# Editing a minibinder against a Sphingomonas Rap1a immunity protein domain-containing protein

Target sequence: MKAIMLLAAILAPASVSATPTDQFIARWEAASRAPKQPGVTAEQALATPELKALVEEFFAVANEYRRQILEARAAGTPPRACPPKSLDLSIDTVLADIRSLPTTWQSRDFADSFGAALDKRYPCSANAQNT

Starting binder: QERRFFKRLKKVARPLFLEYIRRYKEKGGYDKDENDEKEAIEKFHKIFDPEMEKFRENPGGKSEEDLFQFVIAIVIRYLLYFLFNDVRN

All structures and effects on binding here were computed, not measured, with each call resting on how a structure prediction model judged the interface.

## Round 1: E64R, L79V, F84S

Binder E64 had touched target T41 and the A42 backbone, and binder L79 had touched target F59. Binder F84 had nestled among target A62, Y65, R66 and L87.

The variant showed far poorer predicted binding, so the starting design remained the baseline. R64 hydrogen-bonded to the target backbone at P35, Q37 and V40, and V79 added target F58. S84 left the phenylalanine's pocket for target R73 and the P83–K85 loop. The new polar contacts probably could not replace a buried ring, though no edit was tested alone.

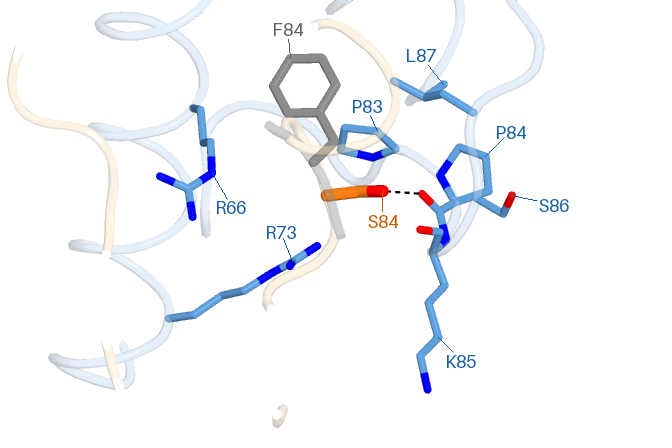
F84S near target R66, R73 and P83–L87, with the old side chain gray, the new one orange and target residues blue. In every panel, a dashed line is a polar contact in that particular model; the text follows the consensus of the predictions, so the two can differ.

## Round 2: L67V, L83Q, F84L

Binder L67 had rested on target A42, and binder L83 on target F59, A62, N63 and R66, beside the pocket holding binder F84.

Against the target, this binder was a predicted regression from the baseline. V67 kept its contact and Q83 kept most, while L84 held target Y65 and L87 but lost A62 and R66. Leucine may have underfilled the pocket, and polar glutamine may have suited target F59 less well.

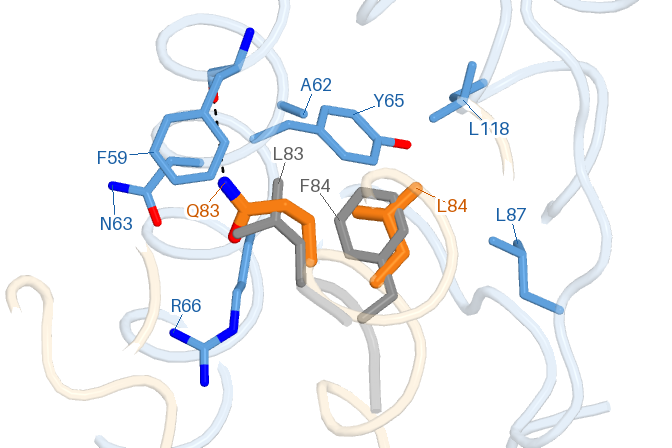
F84L and L83Q beside target F59, A62, Y65, R66 and L87.

## Round 3: E19A, E64F, I72S, L83H

Binder E19 had formed a salt bridge with target K52, and binder E64 had met target T41 and A42. Binder I72 had covered target W28, L46 and L51, and binder L83 the target helix from F59 to R66.

The edits were predicted to destabilize the complex severely. No reliable binding arrangement emerged, so there were no new contacts to interpret. Placing polar serine and histidine against hydrophobic surfaces was one plausible cause.

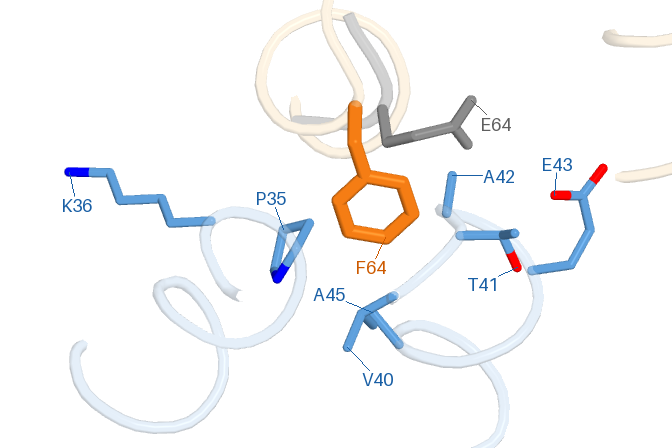
E64F near target T41, A42 and E43, with the variant laid onto the earlier design's pose.

## Round 4: Y20H, I76A, V87L

Binder Y20 had lain across target K52, V55 and E56. Binder I76 had reached target W28, V55, F58 and I91, and binder V87 had touched target R66, I69, L70 and P83.

Predicted affinity after these edits was sharply reduced. H20 made no lasting contact and A76 reached only target I91, while L87 kept most of valine's partners. Lost hydrophobic coverage around target V55 was the likeliest reason.

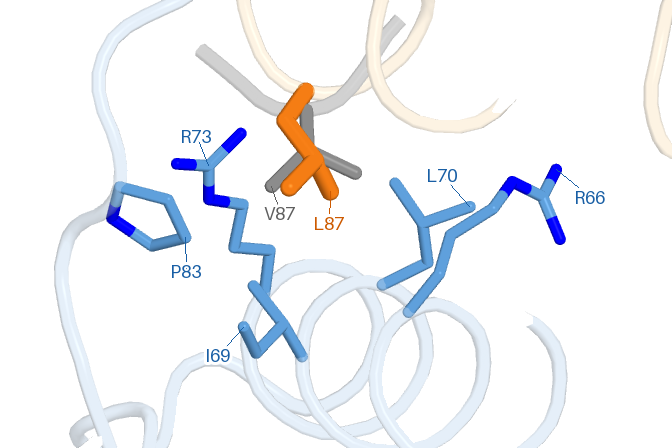
V87L among target R66, I69, L70, R73 and P83.

## Round 5: G29N, F84Q, R88F, N89Y

The backbone of binder G29 had hydrogen-bonded to target N63 and R67, and that of binder R88 to target R73. Binder F84 had filled its pocket, while binder N89 only grazed the target.

Computed affinity was flagged as far down. N29 and F88 had no steady partners, and Y89 hydrogen-bonded to target N63. Q84 moved to target K85 and S86, again suggesting that a polar side chain could not hold the pocket.

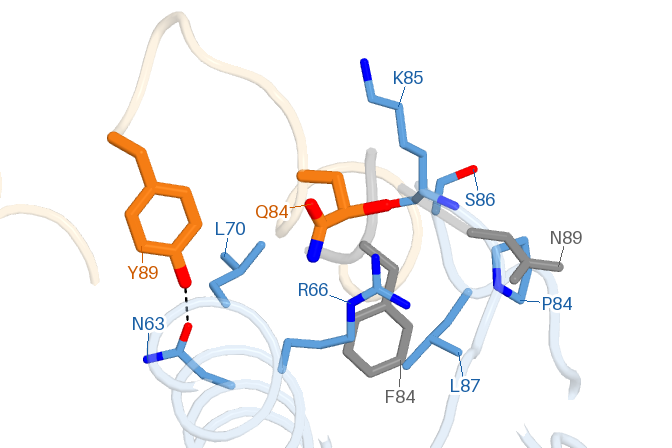
F84Q and N89Y with target N63, R66, K85 and S86.

## Round 6: L83G, V87E, N89H

Binder L83 and V87 had both pressed against the target helix carrying R66, and binder N89 had been nearly free.

The variant showed poorer predicted binding. G83 only brushed target R66, E87 disengaged, and binder D86 lost its salt bridge to target R66. H89 found target L70 and A74, apparently too little to offset the removal of hydrophobic side chains. Glycine may also have loosened the binder helix.

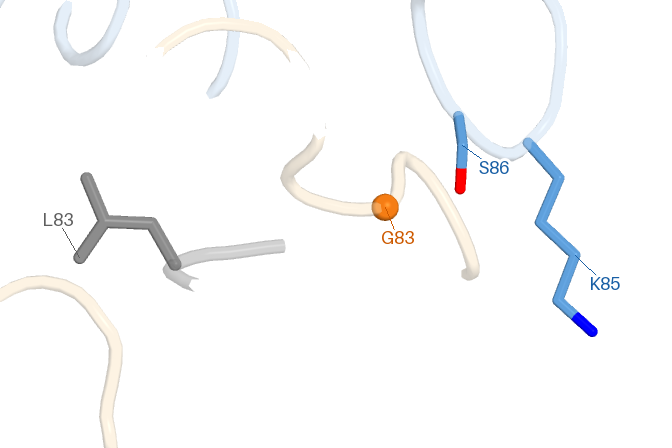
L83G near target K85 and S86, with the old binder laid onto the new pose.

## Round 7: R8K, Y30I, K32Y

Binder R8 had formed a salt bridge with target E43. Binder Y30 had skimmed target N63 and R67, and binder K32 had sat near the like-charged target R66.

The prediction was a step back from the baseline. I30 reached target F59, but K8 and Y32 held nothing steadily. The lost salt bridge may have mattered, since lysine keeps arginine's charge but has less reach and fewer ways to hydrogen-bond.

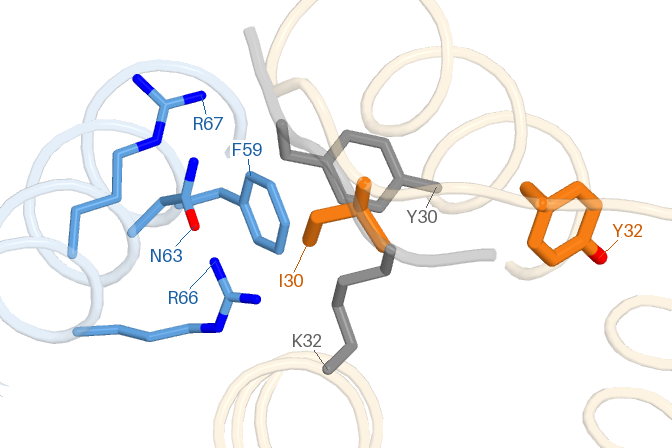
Y30I and K32Y with target F59, N63, R66 and R67.

## Round 8: Y20W, D31K, E65R, R77G

Binder Y20 had covered target K52, V55 and E56. Binder D31, E65 and R77 had formed salt bridges with target R66, K36 and D88, respectively.

Together the edits destabilized the modelled complex. W20 kept only target V55, and those salt bridges vanished: K31 disengaged, R65 set a positive charge beside target K36, and G77 scarcely met the target. Poorer charge matching was a likely cause.

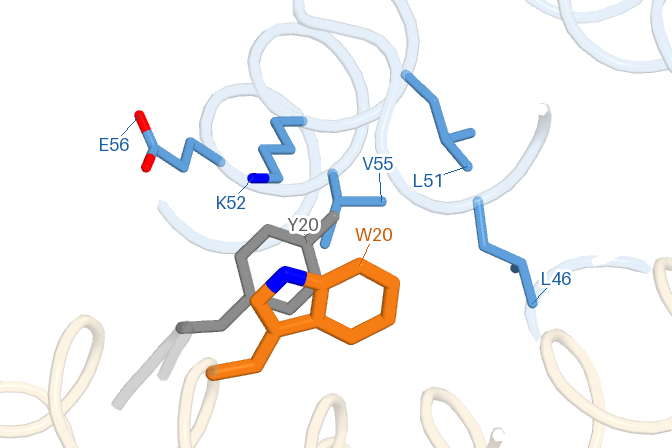
Y20W beside target K52, V55 and E56.

## Round 9: E64D, F68I, I72K, R88Q

Binder E64 had met target T41 and A42, and binder F68 had spanned target S32, P35, A42, A45, L46 and L51. Binder I72 had covered target W28, L46 and L51, and the binder R88 backbone had bonded to target R73.

Expected affinity for the target was reduced. D64 lost its hydrogen bond, I68 kept only target S32, A42 and L46, and binder E65 lost its bridge to target K36. K72 hydrogen-bonded to target S32 and the W28 backbone, and Q88 preserved its backbone bond. Isoleucine probably covered too little of the surface the ring had occupied.

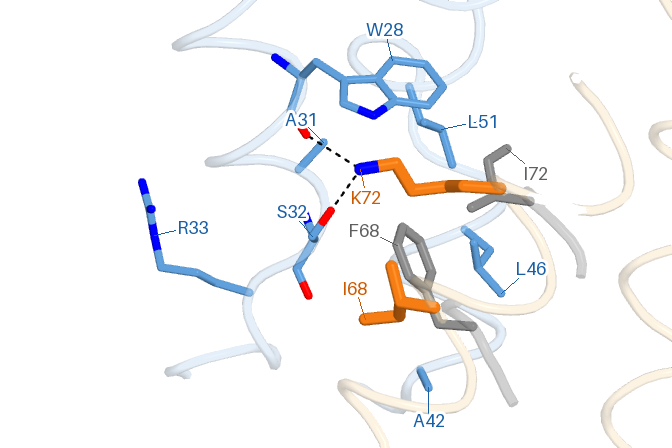
F68I and I72K against target W28, S32, A42, L46 and L51.

## Round 10: Y20V, E65W, L79M, N85W

Binder Y20 had lain over target K52, V55 and E56, and binder E65 against target P35 and K36. Binder L79 had touched target F59, and binder N85 had grazed target K85.

The predicted affinity flag read down. V20 traded its partners for target L7, and W65 kept its neighbours without the salt bridge. M79 stayed on target F59, and W85 found no stable partner. Losing the tyrosine's coverage and the charge pair could each have contributed.

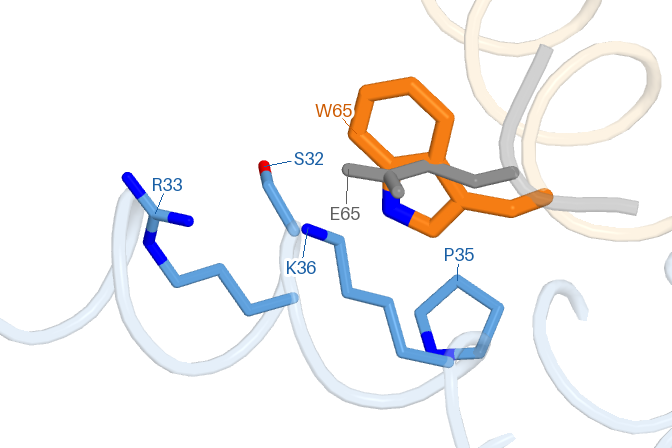
E65W near target S32, R33, P35 and K36.

## Round 11: V12N, R23N, E64L, F68V

Binder V12 had touched target E43, and binder R23 had sat near target K52. Binder E64 had bonded to the target A42 backbone, and binder F68 had filled the patch around target A45 and L46.

This variant showed weaker binding in the prediction. N12 stayed on target E43, N23 was unengaged, and L64 shifted to target A34 and V40. V68 hardly reached the target, and binder E65 again lost target K36. As in round 9, a smaller side chain at binder position 68 seemed costly.

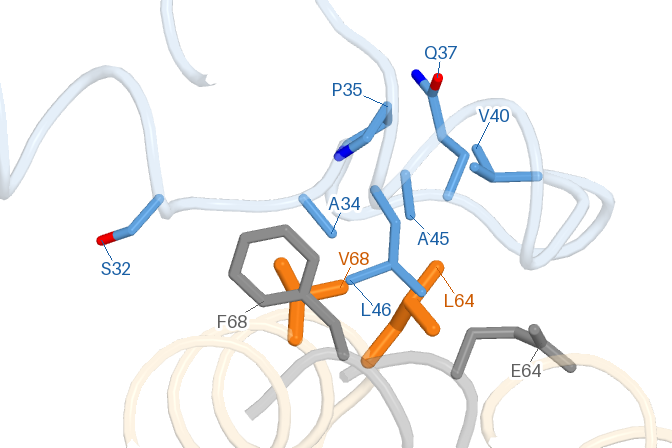
F68V and E64L with target S32, A34, V40, A45 and L46.

## Round 12: I72K, I76M, R88N

Binder I72 had touched target W28, L46 and L51, and binder I76 had touched target W28, V55, F58 and I91. Binder R88 had bonded through its backbone to target R73, close to the like-charged target K85.

The edits were predicted to stabilize the complex, and all were carried into the new baseline. K72 lay on target W28 and hydrogen-bonded to target S32. M76 kept isoleucine's partners, and N88 kept the backbone bond without the charge conflict. Binder Q69 and F82 also gained target S32 and F59, respectively.

Lysine's long stem and polar tip may have suited the edge of this hydrophobic patch, and flexible methionine its centre. I72K had also appeared in round 9, where other edits could have masked a benefit.

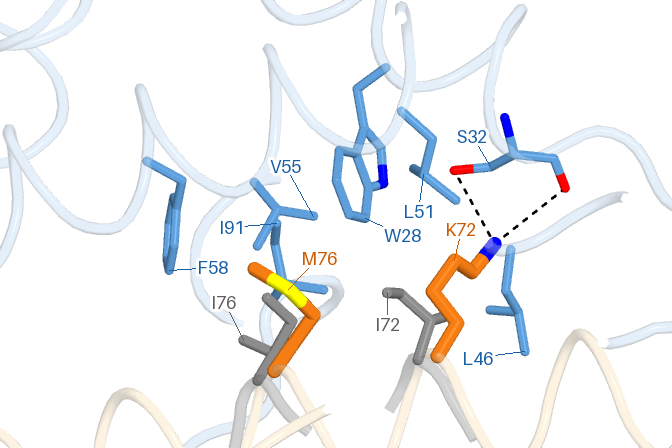
I76M and I72K against target W28, S32, V55, F58 and I91.

## Round 13: D31Y, M76Y, N85D, D86I

Binder D31 and D86 had each formed a salt bridge with target R66. Binder M76 had sat among target W28, V55, F58 and I91, and binder N85 had brushed target K85.

This entry was a predicted regression from the new baseline. Y31 disengaged, Y76 lost target F58, and I86 moved onto target I69, P83 and K85. The D85 backbone bonded to target R66, probably a poor substitute for the salt bridges.

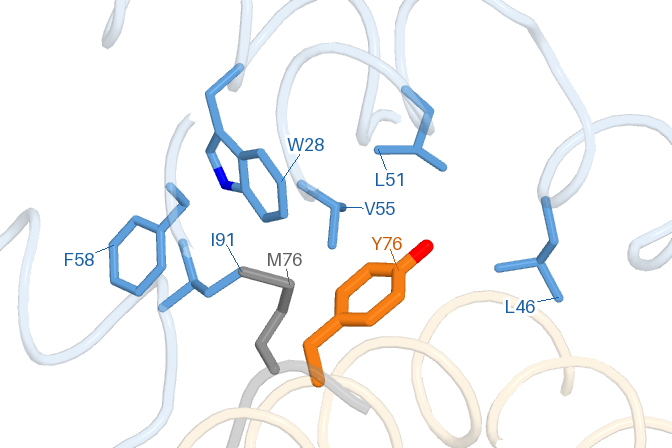
M76Y among target W28, V55, F58 and I91.

## Round 14: L67F, V71H, V87L

Binder L67 and V71 had rested on target A42 and L46, respectively, and binder V87 on target R66, I69, L70 and P83.

Modelled affinity fell steeply. F67 only skimmed target A42, while H71 and L87 kept their partners. Binder K27 lost its bridge to target E56. The contacts did not explain so large a drop, although polar histidine may have sat badly on target L46. V87L had also accompanied the large loss in round 4, but was never isolated.

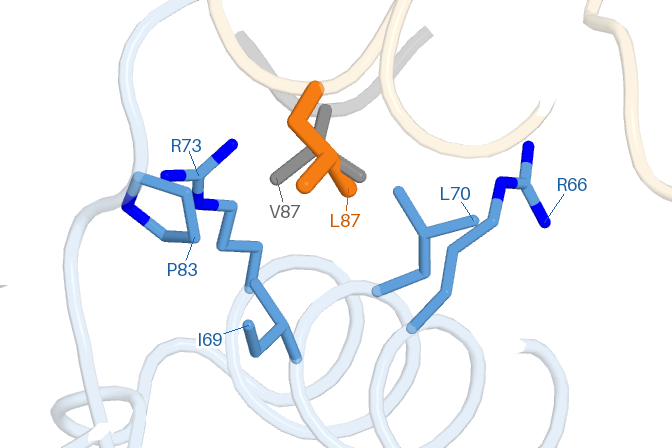
V87L beside target R66, I69, L70, R73 and P83.

## Round 15: Y20L, K25G, Y30I

Binder Y20 had covered target K52, V55 and E56. Binder K25 had lacked a steady partner, and binder Y30 had grazed target N63.

Computed affinity was flagged down. None of the new residues held the target, and the salt bridges from binder E19 and K27 to target K52 and E56 disappeared. Removing the ring, or placing glycine in the binder's first helix, may have unsettled that helix's fit.

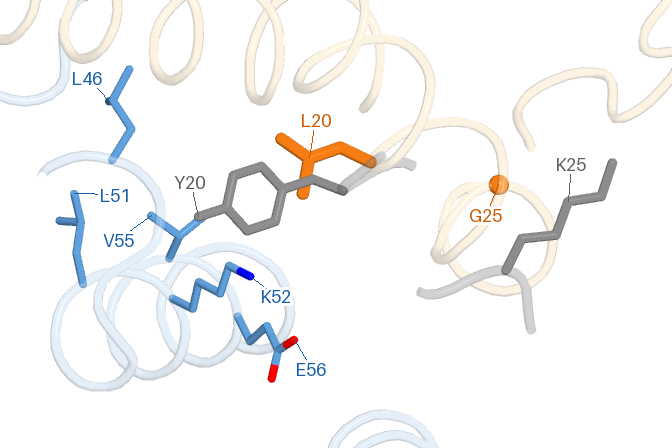
Y20L and K25G with target K52, V55 and E56.

## Round 16: R8D, R23K, L80Q, N89I

Binder R8 and R23 had formed salt bridges with target E43 and E56, respectively. Binder L80 had leaned on target F58 and L89, and binder N89 had hydrogen-bonded to target R73.

The variant showed much poorer predicted binding and could not be placed reliably on the target. An acid facing target E43 and a polar amide facing target F58 were plausible causes, without contacts to confirm either.

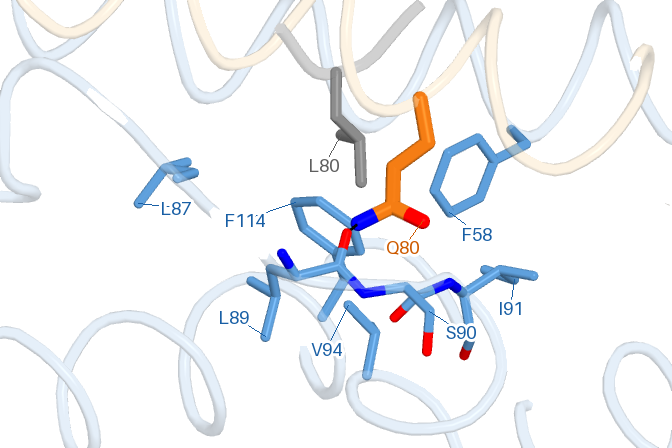
L80Q with target F58, L87, L89, I91 and F114.

## Round 17: Y24L, Y30I, V71I, L83V

Binder Y24 had touched target F59, A60 and N63, and binder Y30 had brushed target N63. Binder V71 had met target L46, and binder L83 had met target F59, A62, N63 and R66.

The result was a predicted improvement on the baseline, and all the edits were kept. L24 held target F59, I71 held target L46, and V83 gave up only target N63. I30 settled against target N63 and R66, which also gained hydrogen bonds from the binder backbone at G28 and D31. Binder E19 and K27 lost their salt bridges.

Smaller hydrophobic side chains at binder positions 24 and 83 may have let the binder loop approach the target. Y30I had not rescued rounds 7 or 15, so any benefit probably depended on its companions.

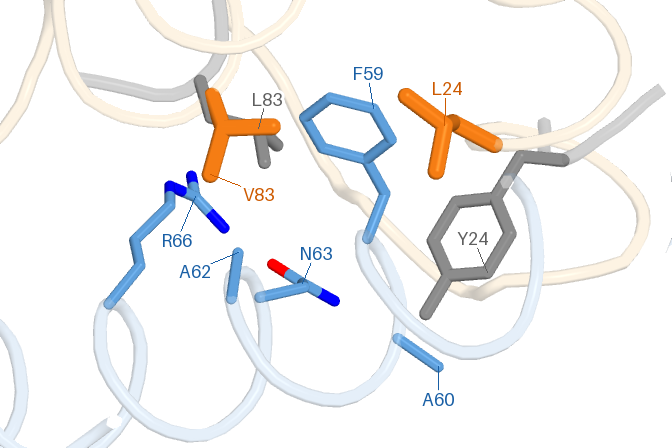
L83V and Y24L against target F59, A60, A62, N63 and R66.

## Final design

The round 17 design was the best overall, with far better predicted binding than the start and a confidently modelled interface. It carried I72K, I76M and R88N from round 12, plus Y24L, Y30I, V71I and L83V.

Final binder: QERRFFKRLKKVARPLFLEYIRRLKEKGGIDKDENDEKEAIEKFHKIFDPEMEKFRENPGGKSEEDLFQFIKAIVMRYLLYFVFNDVNN

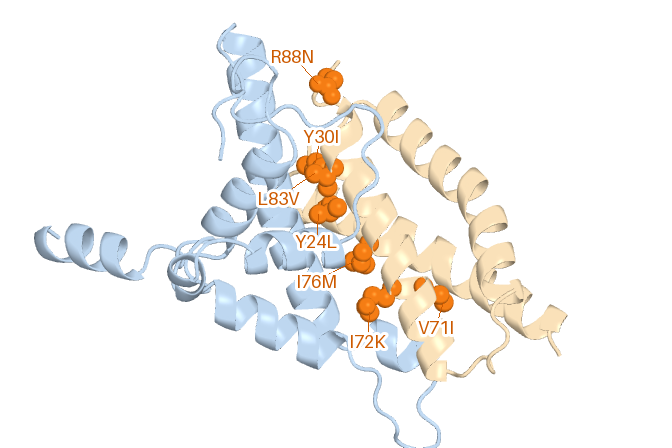
The whole final complex, with the target pale blue, the binder pale orange and side chains that differ from the start as orange spheres.

## What this target wants from a binder

Because edits always came in groups, these preferences remained inferences. The predictions favored a hydrophobic face on the binder's third helix, anchored by phenylalanine at position 68, over target A45, L46 and L51, and at position 84, against target A62, Y65 and L87. Between the anchors they favored nonpolar side chains: binder I71 on target L46, binder M76 on target W28 and V55, binder L80 on target F58, and binder V83 on target F59.

Around that core they favored binder Y20 on target V55, compact hydrophobic residues at binder positions 24, 30 and 87, binder K72 beside target S32, and a neutral binder residue 88. The final salt bridges joined binder R8, R23, R77 and D86 to target E43, E56, D88 and R66, respectively.

The predictions disfavored designs that replaced binder Y20, F68 or F84, cut core side chains down to alanine or glycine, put polar residues at binder positions 71, 80, 83 or 84, or reversed a paired charge. New hydrogen bonds at the rim generally did not make up for lost hydrophobic packing.